Researcher: The target is the DnaA protein helix-turn-helix from Chitinophagaceae.

Target sequence: MPKNQSRVNTISPVYREMIEKVTDATCQYFSVTKDQLTSEYKLSNARHLCFYIIMENAKGVYDYDIGKFFNRKRTAVQYGIGCVSAHVNIYRQTLGDLNAIVGIANTFEKKYEWHLQPISIQR

Starting minibinder: ETMSEEELKEHFEFFKQFMKKLKEEGDDDSEDVKEIKYRTKQILLKFGKNPELLKFLLAEIDEVEE

The two are predicted to dock like this:
């Protein structure tokens, strides 16, 4: 029963650290706690930005893996990523928020070697 | 930055497609539905300019069945 039996433990340590640091960076950027970010339905914008960064960088992580980490169903994760994808090409604030979070996450001390790529859009 | 009336309606259709997908996949947890409805409303409020269309779409979001 991998869905909730071992919350985020099925993900490799490298990707788990990446997810944790992106989550921490999102919390820092929006001045919220991790418990708030993971549970508060009204923080969906912040949470969806977090999902998007993870999906862009953690190639071995699926939307249902992210869902387990945030206690969300995969379709809700897909919805969030879709919203950000639609906005990133239109709304400058969305791109700015994504890259601010990426920048913060890359500054954190890390146990494993990884680096998040800045978000860019196709013209 | 704003959405045209066509773009607002397209986003509402995107929302309906995902609500249908939630139902079909058995992913229609009440908390996830609440979150998706909330987020869709916030997007329409941020980008919508036409008060009558906006009022209509916000009400329609609440009427969408799980």
């Amino acid at each position: 029963m991998p869905k909730n039996q071992s919350r985020v433990n099925t993900i490799s340590p490298v990707y788990r650290e990446m997810i944790e640091k992106v989550t921490d960076a999102t919390c820092q950027y929006f001045s919220v706690t991790k418990d708030q970010l993971t549970s508060e339905y009204k923080l969906s914008n912040a949470r969806h930005l977090c999902f998007y960064i993870i999906m862009e960088n953690a190639k071995g992580v699926y939307d249902y893996d992210i869902g387990k980490f945030f206690n969300r169903k995969r379709t809700a994760v897909q919805y969030g990523i879709g919203c950000v994808s639609a906005h990133v090409n239109i709304y400058r604030q969305t791109l700015g928020d994504l890259n601010a979070i990426v920048g913060i996450a890359n500054t954190f001390e890390k146990k494993y070697e990884w680096h998040l790529q800045p978000i860019s859009i196709q013209r | 930055e704003t959405m045209s009336e066509e773009e607002l309606k397209e986003h509402f259709e995107f929302f309906k497609q995902f609500m249908k997908k939630l139902k079909e996949e058995g992913d229609d947890d009440s908390e996830d539905v609440k979150e998706i409805k909330y987020r869709t409303k916030q997007i329409l409020l941020k980008f919508g300019k036409n008060p009558e269309l906006l009022k209509f779409l916000l009400a329609e979001i609440d009427e969408v069945e799980e």

All structures and binding outcomes here are computed, not measured, with each verdict drawn from the predicted interface.

The first mutant is E35M, in binder helix 2. The glutamate forms salt bridges with target R47 and R72, hydrogen-bonds to H48 and rests against S44. Is the mutant predicted to bind tighter or looser?

Modeller: Neither; predicted affinity matches the start, which remains the working design. Methionine lies against target Y41, S44, H48 and Y79, while binder R39 loses some packing. The new nonpolar contact may offset the lost salt bridges.

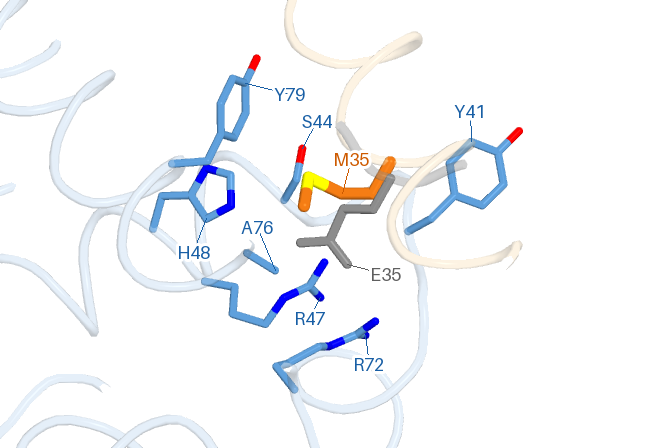
E35M near target R47, H48 and R72, with the old side chain gray, the new one orange and target residues blue. In every panel, a dashed line is a polar contact in that particular model; the text counts only contacts that most of the models share.

Researcher: I36M replaces a helix 2 isoleucine that leans on target Y79. How does the mutant compare?

Modeller: It is predicted to bind better and becomes the working design. M36 keeps that contact and adds a hydrogen bond to Y79 through its backbone. Target H48 also switches its hydrogen bond from binder E35 to R39. An unbranched, flexible side chain probably lets the helix settle more comfortably against the ring.

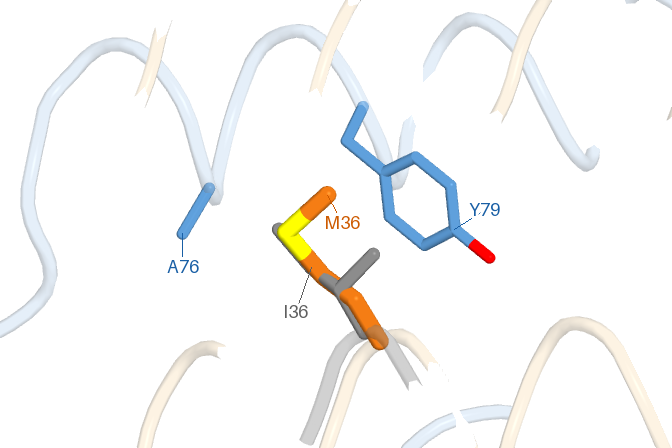
I36M beside target A76 and Y79.

Researcher: E31K+R39Y changes helix 2 twice. E31 has no lasting target contact; R39 lies against target S44, N45, H48 and Y79, hydrogen-bonding to N45 and H48. What's the verdict?

Modeller: Favorable: stronger predicted binding, so both replacements join the working design. Y39 covers the same residues plus target C83. K31 hydrogen-bonds to the backbone of target N71, despite sitting near positively charged R72, and binder F15 reaches target Y79. A ring may fill this partly aromatic patch better than arginine, but either replacement could supply the gain.

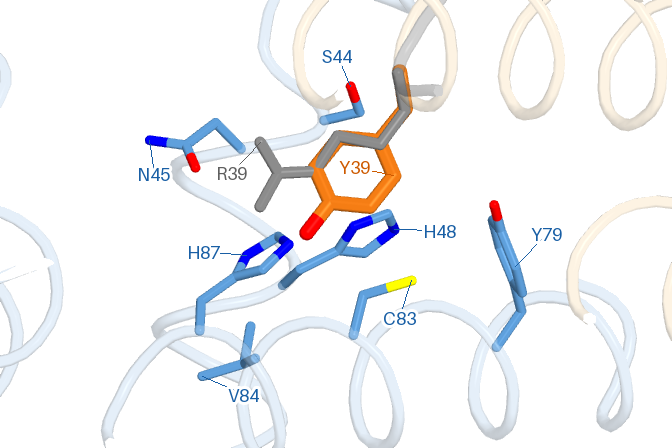
R39Y among target S44, N45, H48, Y79 and C83.

Researcher: In F18Y+E35Q, the original F18 in helix 1 sits against target Q78 and Y79, while E35 pairs with target R47 and R72. Does this mutant outperform the working design?

Modeller: No, it is predicted to underperform badly and is dropped. Y18 keeps the same neighbours, and Q35 exchanges the salt bridges for hydrogen bonds. Since E35M tolerated losing the charge, the added hydroxyl at 18 is a suspect, though the contacts show no clear cause.

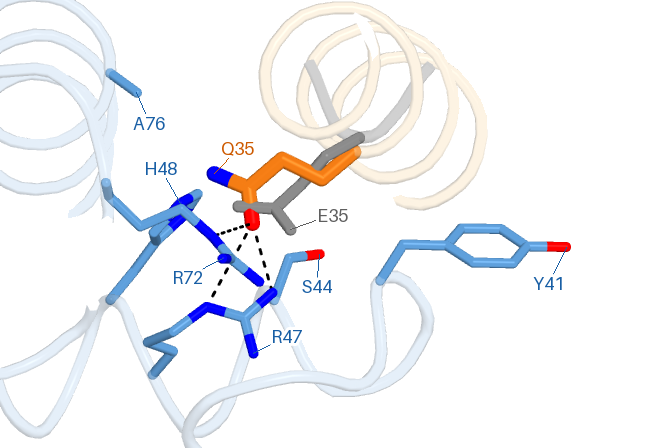
E35Q near target Y41, R47 and R72.

Researcher: D28A+Y39F alters a binder loop aspartate that grazes target K73, and the tyrosine covering target S44, N45, H48, Y79 and C83. Tighter or looser?

Modeller: Much looser in the prediction, so neither is kept. A28 has no stable contact, and F39 trades target Y79 for H87. Binder E25 also loses its hydrogen bonds to the backbone of target R74 and T75. Either the missing hydroxyl or the altered loop could be shifting the fit.

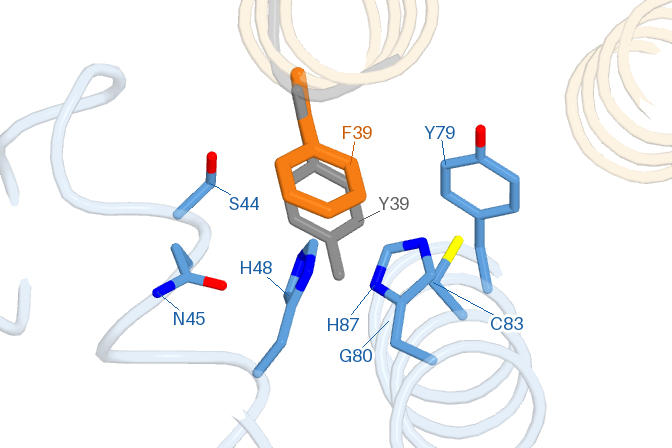
Y39F among target N45, H48, Y79 and H87.

Researcher: M3V shortens a residue in the binder's N-terminal loop that only brushes target H87. How does it compare?

Modeller: It is predicted to bind worse and is set aside. Valine makes no lasting contact, and binder E25 again loses its bonds to the target backbone. So faint an original contact hardly explains the decline.

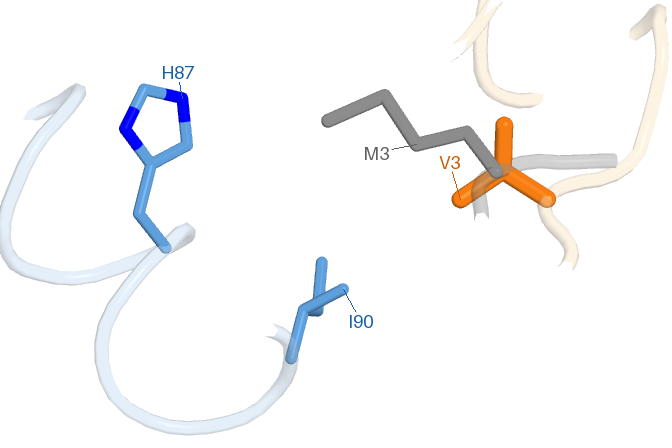
M3V near target H87 and I90.

Researcher: Consider E25A+K46E. In helix 1, E25 touches target K73 and hydrogen-bonds to T75 and to the backbone of R74 and T75. K46, in helix 2, has no consistent partner. Your verdict?

Modeller: Unfavorable: far weaker predicted binding, with no reliable placement on the target. The working design stands. Alanine cannot accept hydrogen bonds from backbone amides as a carboxylate can, which plausibly removes an anchor, but the charge reversal at 46 may also contribute.

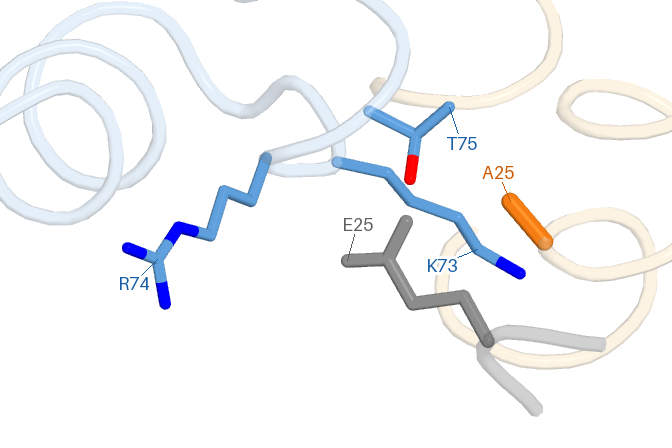
E25A overlaid on the working design's pose, near target K73, R74 and T75.

Researcher: F18H+E25R+E35R replaces the ring against target Q78 and Y79, the glutamate bonded to target R74 and T75, and the one paired with target R47 and R72. Does it beat the working design?

Modeller: No, it is predicted to fall far short and is discarded. No dependable complex emerges. Both new arginines would face positively charged parts of the target, so repulsion is plausible, and histidine makes position 18 more polar. Their effects cannot be separated.

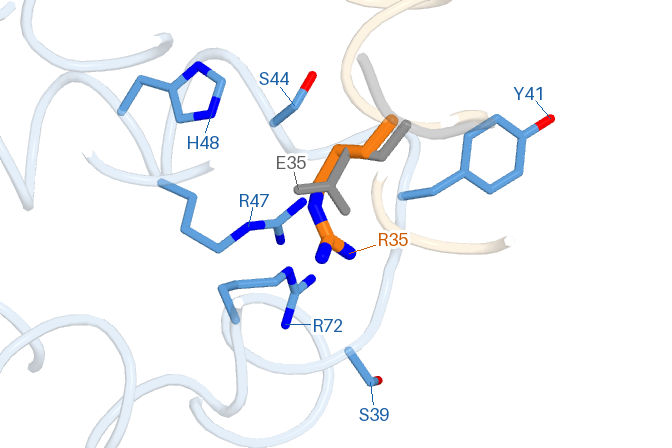
E35R overlaid on the working design's pose, near target R47, H48 and R72.

Researcher: K21T replaces a helix 1 lysine hydrogen-bonded to target Q78. Tighter or looser?

Modeller: Neither; modelled affinity is about the same, and K21 stays. Threonine gives up that bond and nestles against target T75. The bond may be worth little, or the new packing may compensate.

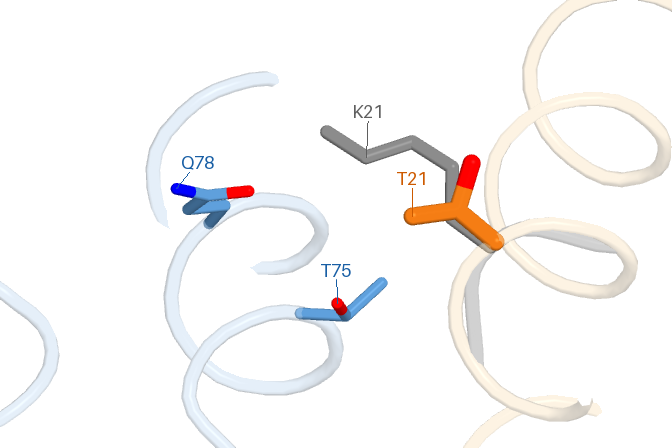
K21T beside target T75 and Q78.

Researcher: F18M+L22M+E25A falls entirely in helix 1. F18 contacts target Q78 and Y79, L22 contacts K73 and T75, and E25 bonds to R74 and T75. How does it fare?

Modeller: It is predicted to bind worse, so none is carried forward. M18 keeps its partners, M22 shifts to target T75 and A76, and A25 only skims T75. Binder D27 picks up a hydrogen bond to T75, perhaps a partial substitute. Losing the E25 bonds is a likely cost, although the methionines may share responsibility.

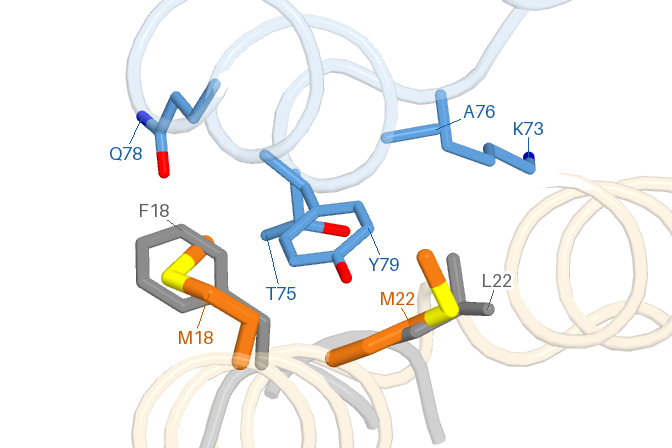
F18M and L22M near target K73, T75, A76, Q78 and Y79.

Researcher: What's the verdict on H11I+E35Q+T40S? H11 in helix 1 touches target C83, E35 pairs with target R47 and R72, and T40 in helix 2 hydrogen-bonds to target Y79.

Modeller: Unfavorable: much weaker predicted binding, and the mutant is not kept. Its position on the target is too uncertain to read contacts. Isoleucine removes a polar ring and serine removes a methyl group, either of which might disturb the fit around target Y79 and C83, but no single cause is identifiable.

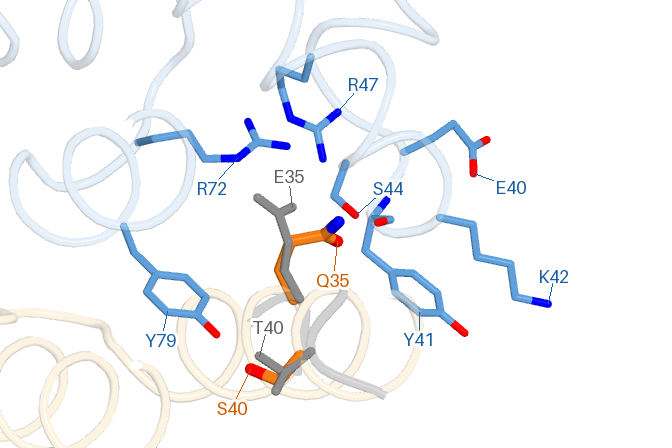
E35Q and T40S overlaid on the working design's pose, near target R47, R72 and Y79.

Researcher: K46E+F47Q changes two helix 2 neighbours. K46 lacks a stable partner, and F47 rests on target Y91. Does this outperform the working design?

Modeller: No, its predicted binding is far poorer, so we keep the working design. Q47 still touches Y91 and adds a hydrogen bond, while E46 finds no partner. Binder E1 leaves Y91, and E25 loses its bonds to the target backbone. Both mutants carrying K46E fare very poorly, which casts suspicion on it without isolating it.

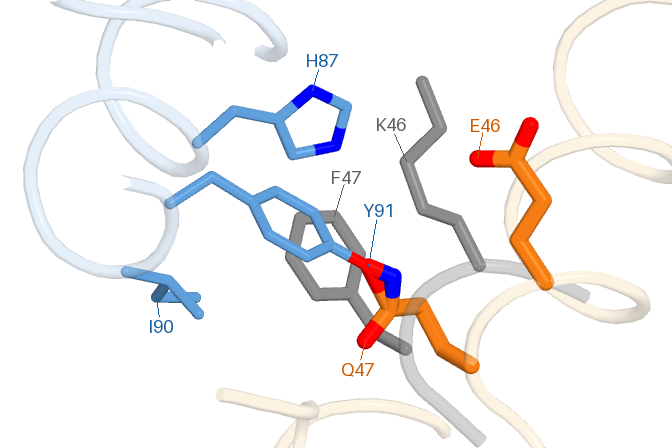
K46E and F47Q near target H87, I90 and Y91.

Researcher: Y38F removes the hydroxyl from a helix 2 tyrosine lying against target Y41 and K42. Tighter or looser?

Modeller: Neither; computed affinity is comparable, and Y38 remains. Phenylalanine keeps both contacts, suggesting that the hydroxyl adds little.

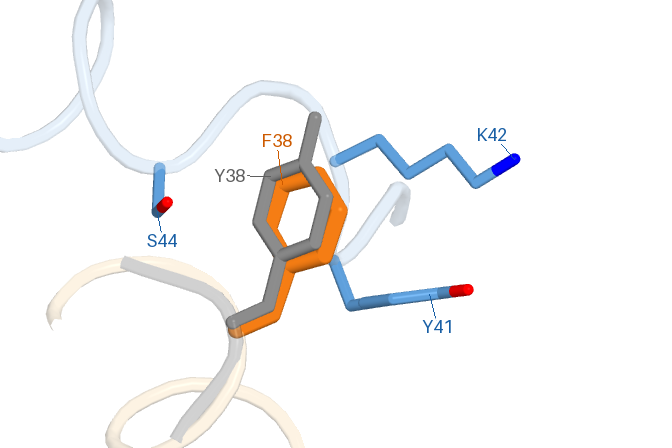
Y38F beside target Y41 and K42.

Researcher: In D27E+K34P+I43F, the loop residue D27 has a backbone hydrogen bond with target K73. In helix 2, K34 touches target Y41, and I43 touches C83 and H87. How does the mutant compare?

Modeller: It is predicted to bind worse and is dropped. E27 only grazes K73, P34 loses Y41, and F43 moves toward target H87 and Y91. Proline lacks the amide hydrogen that helices rely on and may distort helix 2, but all three replacements give up a contact.

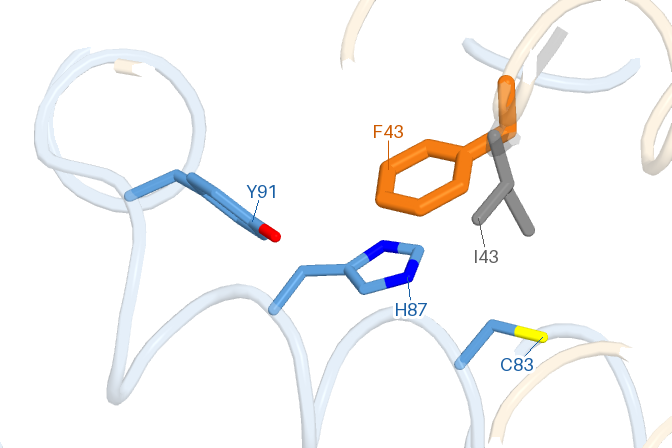
I43F near target C83, H87 and Y91.

Researcher: Y38S puts a small polar residue in place of the ring on target Y41 and K42. What's the verdict?

Modeller: Unfavorable: weaker predicted binding, so Y38 stays. Serine holds neither contact, and binder E25 loses its hold on target K73 and R74. Given the Y38F result, the likely cost is removing the ring with nothing to compensate.

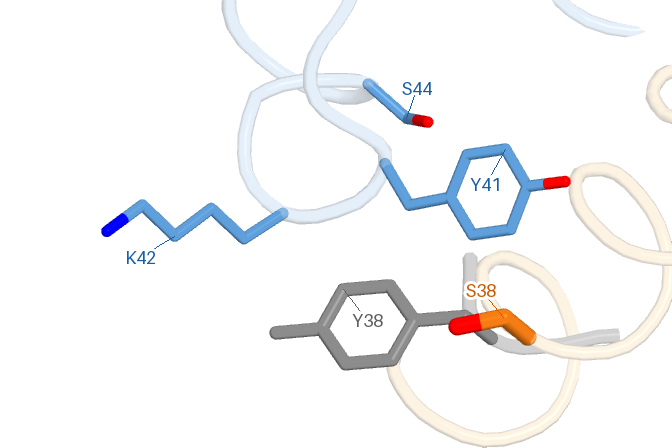
Y38S beside target Y41 and K42.

Researcher: M3S+K21Y+E35I replaces the methionine brushing target H87, the lysine bonded to target Q78 and the glutamate paired with target R47 and R72. Does it beat the working design?

Modeller: No, it is predicted to do far worse and is rejected, with no trustworthy binding pose. A bulky ring at 21 or a branched, nonpolar residue beside the target's arginines might fit poorly, and shortening M3 was already unfavorable. Any of them could contribute.

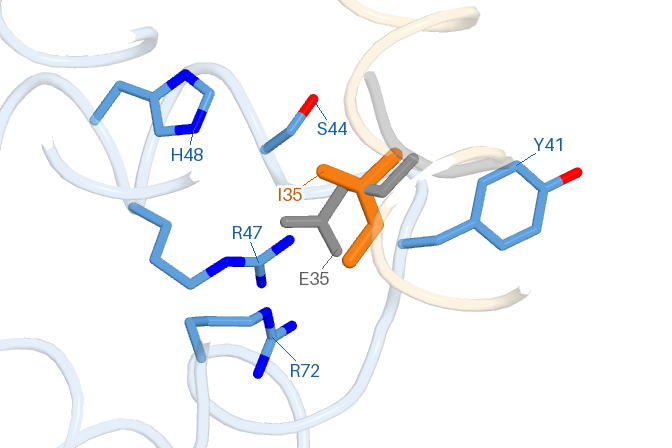
E35I overlaid on the working design's pose, near target Y41, R47 and R72.

Researcher: F18M+Y38E+F47E replaces three binder rings: F18 against target Q78 and Y79, Y38 against Y41 and K42, and F47 against Y91. Tighter or looser?

Modeller: Tighter, by prediction, and this becomes the working design. M18 adds target T75 to its partners, E47 both touches and hydrogen-bonds to Y91, and E38 has no persistent contact. Binder M3 and E7 reach target I90, and binder H11 bonds to target H87, while binder I43 loses its contacts.

The binder appears to settle differently, and extra negative charge may suit this basic surface. That could explain why losing the ring at 38 is tolerated here but not with serine. No replacement earns the credit alone.

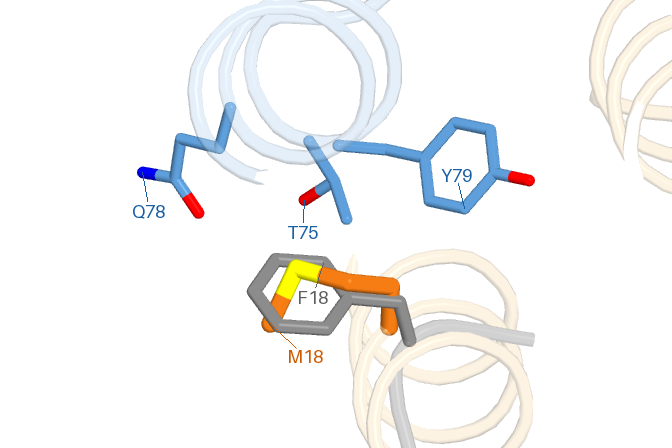
F18M against target T75, Q78 and Y79.

Researcher: E35Q now comes by itself, replacing the glutamate that touches target Y41 and pairs with R47 and R72. How does it compare?

Modeller: It is predicted to bind comparably, so E35 stays. Glutamine hydrogen-bonds to target H48 and R72, while binder D32 forms a salt bridge with R72, perhaps compensating. This points to the accompanying replacements in the earlier E35Q mutants, although the background has since changed.

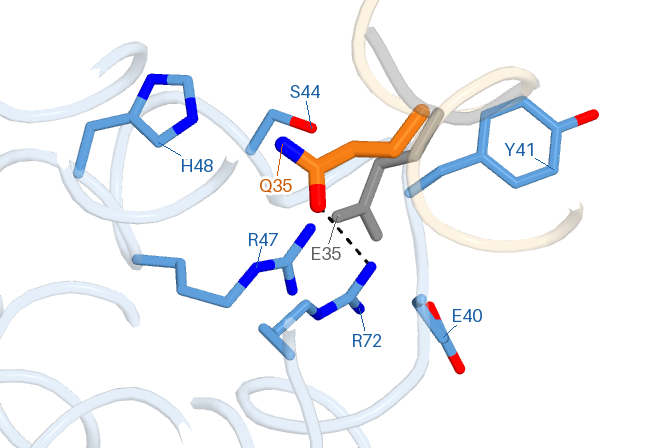
E35Q near target Y41, S44, H48 and R72.

Researcher: L22M+E47S replaces the leucine against target K73 and T75 and the glutamate bonded to target Y91. Your verdict?

Modeller: Unfavorable: weaker predicted binding, and neither is adopted. M22 shifts to target T75 and A76, and S47 no longer holds Y91. Binder E25 exchanges its bonds to the target backbone for a salt bridge with R74. Weakening at either end of the interface could explain the result.

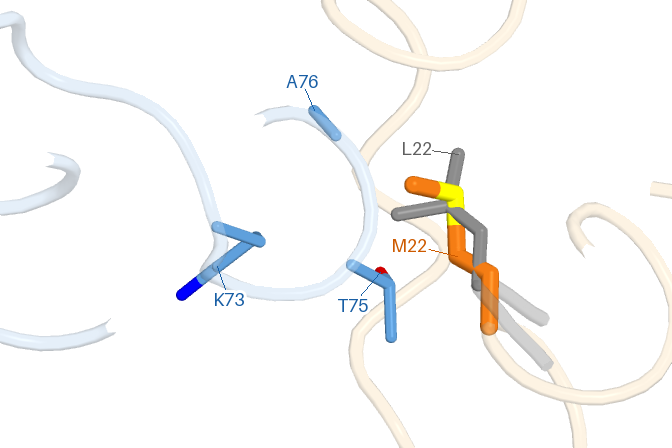
L22M near target K73, T75 and A76.

Researcher: Which design is best overall?

Modeller: The one carrying F18M+E31K+I36M+Y38E+R39Y+F47E. It is predicted to bind far better than the start, with a confidently modelled interface.

Final sequence: ETMSEEELKEHFEFFKQMMKKLKEEGDDDSKDVKEMKEYTKQILLKEGKNPELLKFLLAEIDEVEE

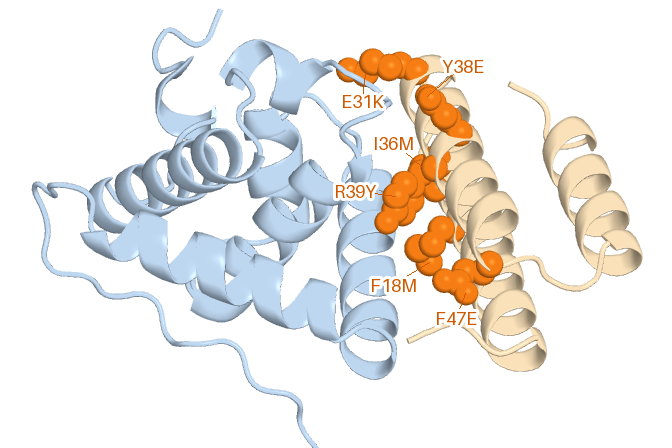
The whole final complex, with the target pale blue, the binder pale orange and side chains that differ from the start as orange spheres.

Researcher: What does this target want from a binder?

Modeller: The predictions favor surrounding target Y79 with nonpolar side chains: binder F14, F15, M18 and M36, with T40 supplying a hydrogen bond. The clearest single gain is methionine at 36. Tyrosine at 39 extends that cover across target S44, N45, H48, C83 and H87.

At one end, they favor binder L22 beside E25, whose carboxylate grips the backbone of target R74 and T75. Those bonds disappear in many mutants with weaker predicted binding. At the other, they favor a residue at binder 47 long enough to reach target Y91, with M3 and H11 meeting target I90 and H87.

Binder position 35 faces target R47 and R72, yet accepts glutamate, glutamine or methionine in the backgrounds tested. Position 21 tolerates threonine, and 38 takes a ring or, with accompanying changes, glutamate.

The predictions argue against valine at binder 3 and serine at 38. Less certainly, because these came in combinations, they discourage arginine facing the target's basic patches, alanine at 25, polar rings at 18, proline at 34, phenylalanine at 39 and glutamate at 46.